# Side-chain replacements in a minibinder against a Vulcanisaeta RelE family toxin

The target was a RelE family toxin from a type II toxin-antitoxin system of Vulcanisaeta; the sequence may cover only one domain.

Target sequence: MSEYSVRFTRKAKKTLDNLPNDVRNRILARINELIINPICEKRLKGRLERLCRMRIGDYRVVYLIDHENQVVVIIDIGKRENIYDRL

Starting minibinder, 79 residues: MDEEEEEILKIFLRMALRTGDLSLALIMADMVDDLRELLEFLKRFREEMRRKGNKEGEEIFRRMVEIIEREIEREEKRQ

Predicted complex (target, then binder):
Amino acid sequence: MSEYSVRFTRKAKKTLDNLPNDVRNRILARINELIINPICEKRLKGRLERLCRMRIGDYRVVYLIDHENQVVVIIDIGKRENIYDRL
Amino acid sequence: MDEEEEEILKIFLRMALRTGDLSLALIMADMVDDLRELLEFLKRFREEMRRKGNKEGEEIFRRMVEIIEREIEREEKRQ
């Protein structure tokens, strides 16, 4: 059983690199679970319904799953009030 | 635009071709730093669809180009 690949947008990678070590490690562990079992925990609403989100403490991770190519794209990482500014 | 960002954008373009979902253009606009680079990227793939004779793909990317052009215009008005 092969795992999905993961790719990080520049925005997501920048945020991840600037997080405290313990928060970053928890988010990475959760992402690893996601690539082993790639399910959409919760879809965003409206025009962004193709995107999924998951919560880790005060942070949310927005992602997209492409099952055809077996890839998970991590689009954005941030606190609830700051994530996904563009509507 | 570096190679990694292009690979991610290609994922969105392939998905747009499969689904016809133009809202993917807005997701792409949110993830990039430079909307004009994204615009040129989309125009390149629109031309590729035209060369291949893929009328449906050409139309999808034409409409995505229009969406990004509107986003550029909106951004310029805020400045």

The site comprised a strand surface bearing target residues L64, V71, V73 and I75, bordered by basic R7, R10, K11, R47 and R50 and acidic D66, E68 and D76. The binder approached it mainly through helices 1 and 2. All structures and binding effects described here were computed and would need experimental testing. Each step was compared with the template, the best design up to that point.

## R18→I + D33→S

Binder R18, in helix 1, formed salt bridges with target D66 and E68, while binder loop residue D33 paired with target R10. Predicted affinity fell steeply, and the starting design remained the template. The variant could not be placed reliably. Losing charge pairs at two separate places was a plausible cause, though their shares were unknown.

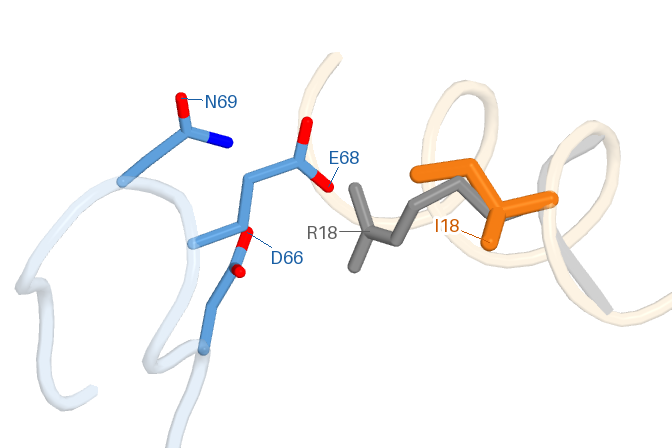
R18→I superimposed on the template's pose near target D66, E68 and N69, with the old side chain gray, the new one orange and target residues blue. Here and below, any dashes link polar atoms that lie close in one sampled model; the text follows the consensus of the predictions, so the two can differ.

## F12→L

In binder helix 1, F12 rested against target L64 and I75. The variant scored about level with the template and was not adopted. Leucine reached only L64, while binder I8 gained contact with target V73, which may have offset the smaller side chain.

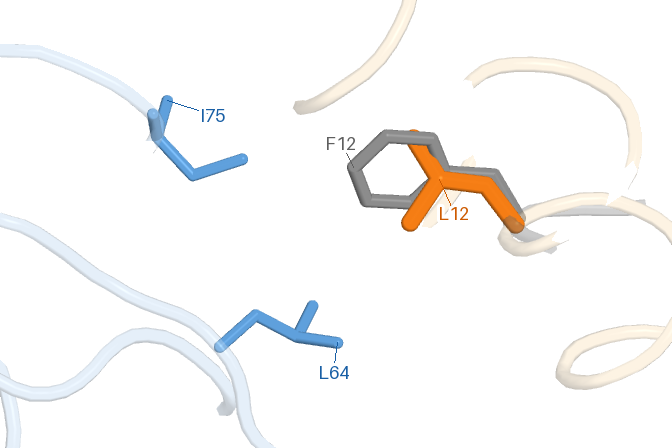
F12→L beside target L64 and I75.

## D21→G + M31→I

Binder loop residue D21 lay against target R50 in a salt bridge, and binder M31, in helix 2, touched target T9. The pair was inferior by the score and was discarded. Isoleucine still met T9, but glycine made no lasting contact, and binder R18 lost its bridge to target D66. The missing charge pairs offered a likely explanation, without clearing M31→I.

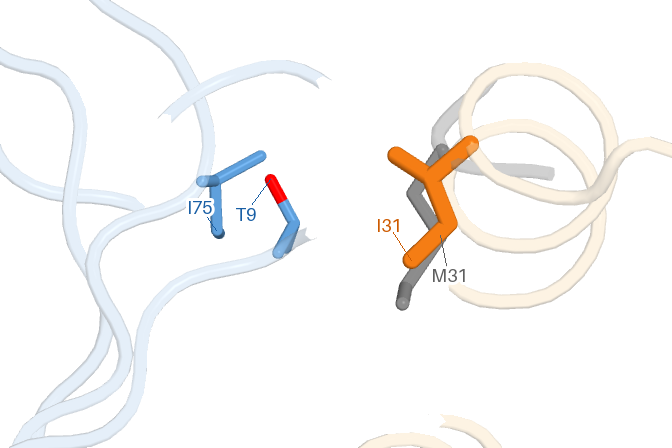
M31→I beside target T9 and I75.

## L35→F

Binder L35, in helix 3, had no persistent contact with the target. Predicted affinity was essentially unchanged, so leucine stayed. Phenylalanine also failed to engage the target, suggesting that its extra bulk added little here.

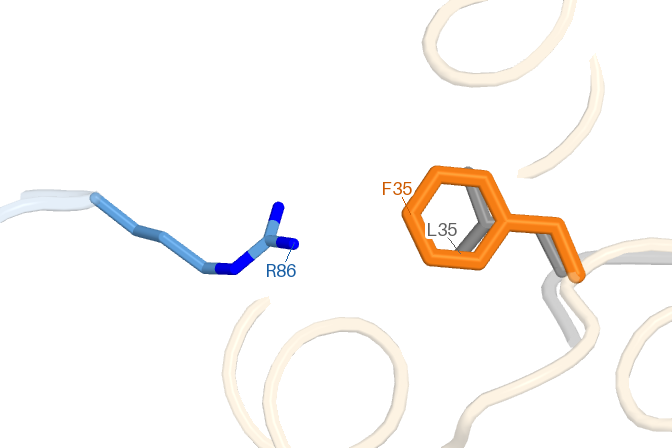
L35→F with target R86.

## E4→D + A29→D

Binder E4, in helix 1, paired with target R7; binder A29, in helix 2, had no regular partner. This variant scored far below the template and was dropped. No dependable pose emerged. Aspartate has a shorter reach than glutamate and favors helices less than either original residue, so either replacement might have been responsible.

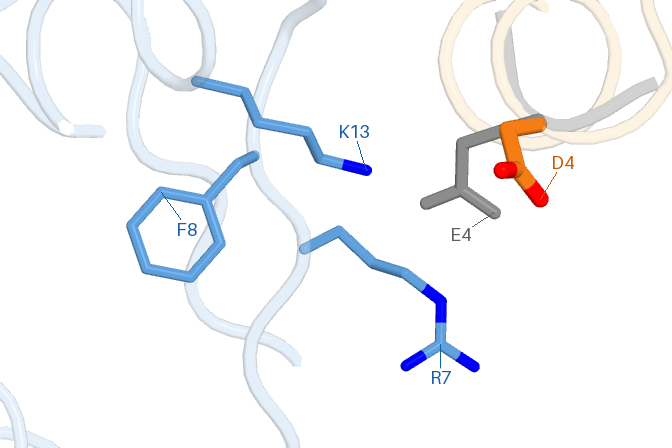
E4→D near target R7, F8 and K13.

## L24→M

Binder L24, in helix 2, leaned on target R50. Predicted affinity rose, and the variant became the template. Methionine kept that contact, while binder I11 lost contact with target D66. A flexible, unbranched chain may have fitted better along the arginine's aliphatic stem, although the contacts alone did not explain the gain.

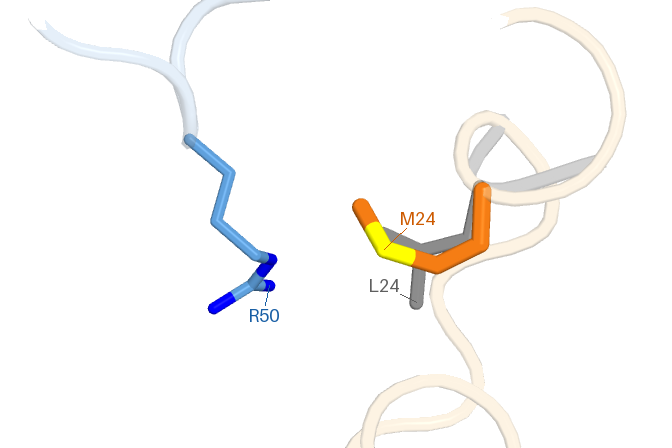
L24→M beside target R50.

## E7→L

Binder E7, in helix 1, only grazed target R7. The replacement was greatly inferior by the score and was rejected. Leucine was equally peripheral, but contacts shifted along the helix: binder I11 exchanged target V73 for D66, and binder R18 lost its bridge to D66, while binder E4 gained one to target R7. Removing an acid near a basic patch may have disturbed the helix's placement.

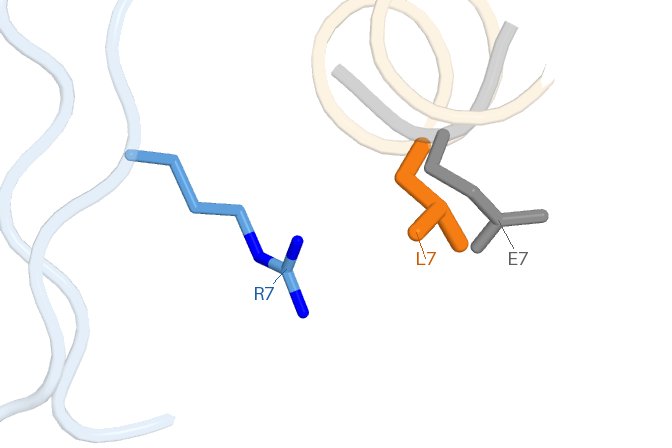
E7→L beside target R7.

## R14→Y + D21→Q

Binder R14, in helix 1, brushed target N69, and binder D21 paired with target R50. Predicted affinity fell sharply, leaving the template unchanged. Tyrosine found no stable partner. Glutamine touched R50 without a salt bridge, and binder M15 and T19 both lost contact with that arginine, although binder D30 gained a hydrogen bond to target Y84. The acid may have organized packing around R50, but R14→Y could also have contributed.

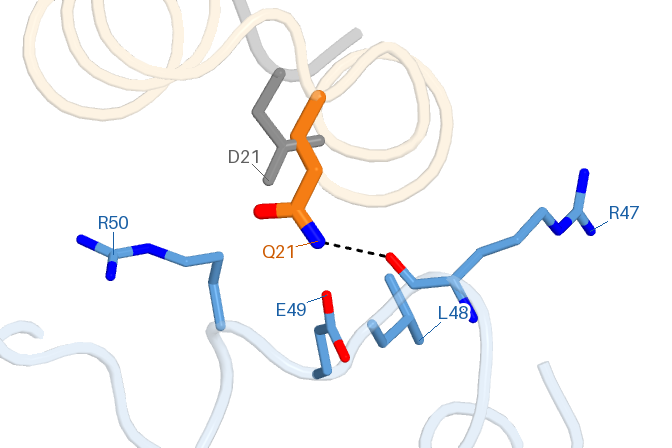
D21→Q near target R47, L48, E49 and R50.

## L26→Q + D33→S

Binder L26, in helix 2, lay against target R47, and binder D33 bridged to target R10. The combination scored below the template and was set aside. Glutamine disengaged, serine scarcely reached R10, and the contacts of binder M15 with target R50 and binder D30 with target K11 disappeared. These losses probably outweighed a regained bridge between binder E4 and target R7.

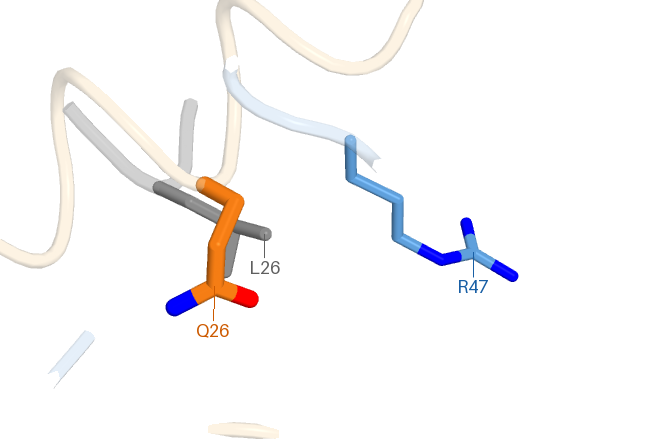
L26→Q with target R47.

## E5→L + M15→I

In binder helix 1, E5 paired with target R10, while M15 spanned target R50, L64 and D66. Predicted affinity fell a long way, and neither replacement was kept. The pose was uncertain. Leucine could not form a salt bridge, and β-branched isoleucine may have lacked methionine's reach.

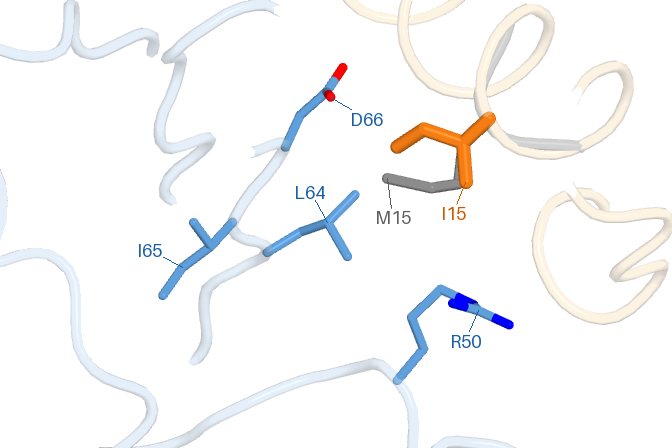
M15→I superimposed on the template's pose near target R50, L64, I65 and D66.

## E4→Q + E5→I

In this template, binder E4 lightly touched target F8, and binder E5 bridged to target R10. The variant was far inferior by the score and was abandoned. It had no trustworthy pose, possibly because neutralizing both acids weakened attraction to the target's basic edge.

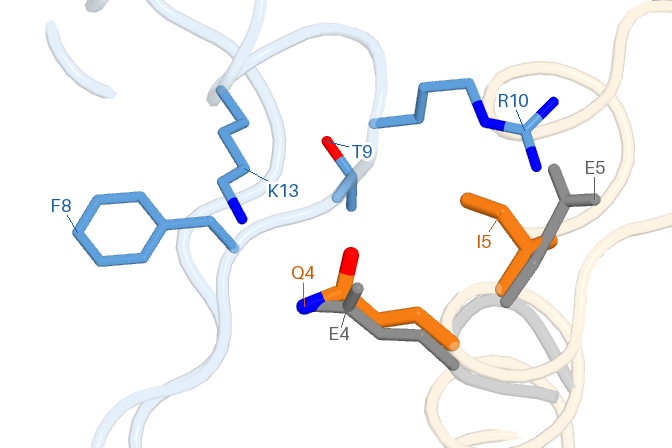
E4→Q + E5→I superimposed on the template's pose near target F8, T9, R10 and K13.

## R18→Y + D21→W

Binder R18 paired with target D66 and E68, and binder D21 with target R50. The result scored far below the template, which was retained. No convincing complex was obtained. Aromatic rings could not reproduce these charge pairs and may also have crowded the site.

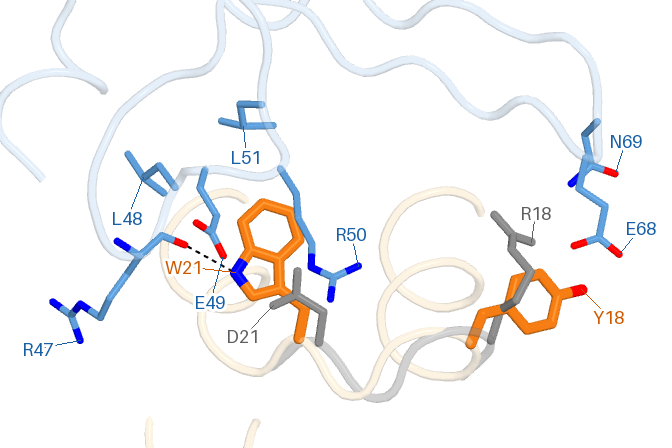
R18→Y + D21→W superimposed on the template's pose near target R47, R50, E68 and N69.

## M31→E

Binder M31 rested on target T9. Predicted affinity fell markedly, and methionine was kept. Glutamate touched target T9 and R10 and hydrogen-bonded to the R10 backbone. Despite further gains, including a bridge from binder E7 to target R7, binder D2 lost its bridge to R10, and binder M15 and R18 lost packing against target R50 and E68, respectively. The cost of partly burying a charge may have exceeded the value of the new contacts.

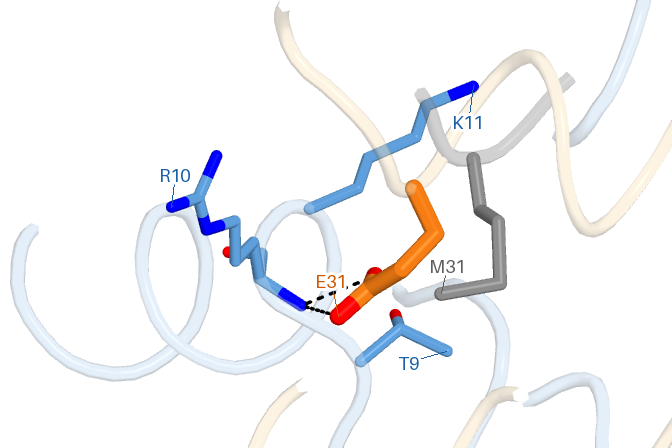
M31→E beside target T9, R10 and K11.

## I27→V + E73→A

Binder I27, in helix 2, contacted target L51 and I75; binder E73, in helix 4, had no consistent partner. The pair was superior by the score and became the template. Valine preserved both contacts and alanine made none, so the contacts neither explained the gain nor showed which replacement produced it.

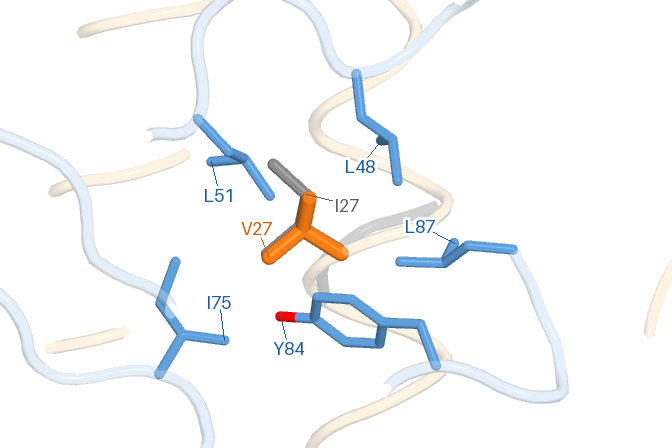
I27→V among target L48, L51, I75, Y84 and L87.

## L26→A + D30→W

Binder L26 now only skimmed target R47, R86 and L87. Binder D30, also in helix 2, bridged to target K11 and touched R86, but sat near the like-charged target D76. Predicted affinity rose, and both replacements were carried forward. Alanine grazed R47, whereas tryptophan packed against target K11, I75, D76, N82, I83 and R86, with backbone-mediated hydrogen bonds to K11 and N82. Binder V27 moved from target L51 to I83, and binder E5 lost its bridge to target R10. Broader packing and relief of charge repulsion probably helped, perhaps with alanine making room.

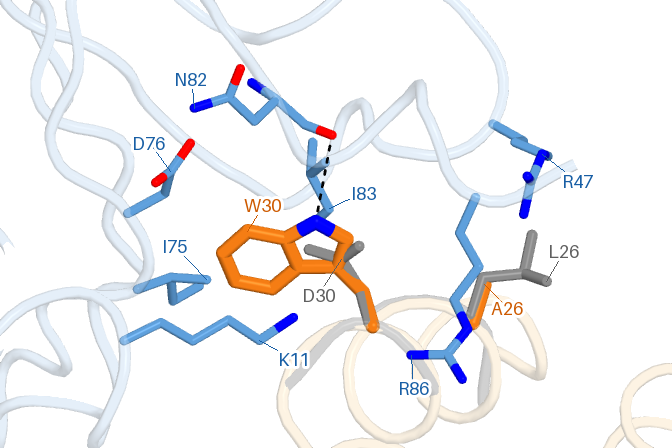
L26→A + D30→W near target K11, R47, I75, D76, N82, I83 and R86.

## M28→A + W30→D

Binder M28, in helix 2, made no sustained target contact, while binder W30 covered the patch around target I75 and I83. The variant scored below the template and was not retained. Alanine made no contact either. Aspartate bridged to target K11 and R86, and binder D2 and E5 regained target R10, but the proximity to target D76 returned. Binder V27 left target I83 for L51, and binder A29 and E75 lost their bonds to target R86. This supported a role for tryptophan, although M28→A prevented a clean comparison.

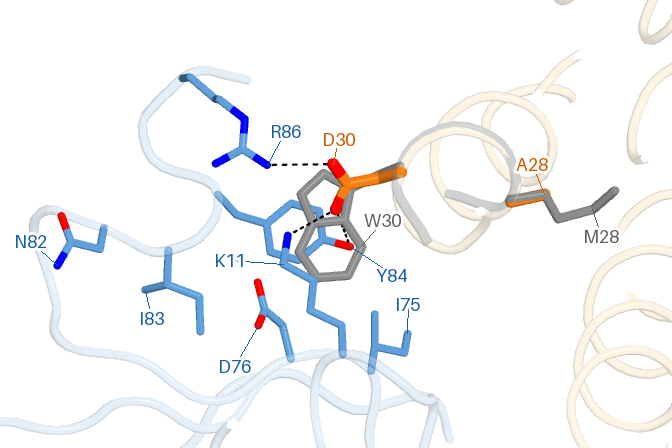
M28→A + W30→D near target K11, I75, D76, I83 and R86.

## Final design

The best design carried L24→M + L26→A + I27→V + D30→W + E73→A. It scored far above the start, with a confidently predicted interface.

Final sequence: MDEEEEEILKIFLRMALRTGDLSMAAVMAWMVDDLRELLEFLKRFREEMRRKGNKEGEEIFRRMVEIIEREIAREEKRQ

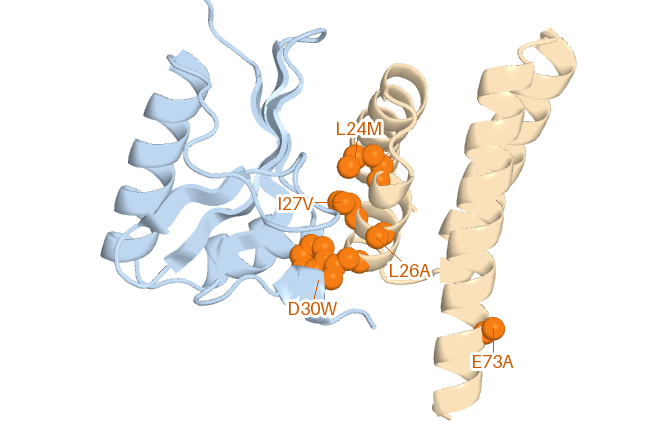
The final complex, with the target pale blue, the binder pale orange and side chains differing from the start as orange spheres.

## What the target wants from a binder

The predictions favored a hydrophobic center: binder I8, I11, F12 and M15 across the target strands, with leucine tolerated at position 12. In binder helix 2, they favored methionine at 24 against target R50 and a nonpolar residue at 31 against target T9. Valine at 27 and tryptophan at 30 covered target I75 and I83, although each arrived with a second replacement.

Around this center, the models preferred complementary charges: binder R18 for target D66 and E68, D21 for target R50, D33 for target R10, and acids at binder positions 4, 5 and 7 near the basic edge. Every variant that removed one of these charges scored lower, though only E7→L was tested alone. The predictions also argued against glutamate at binder position 31 and, less directly, against aspartate at 30 beside target D76.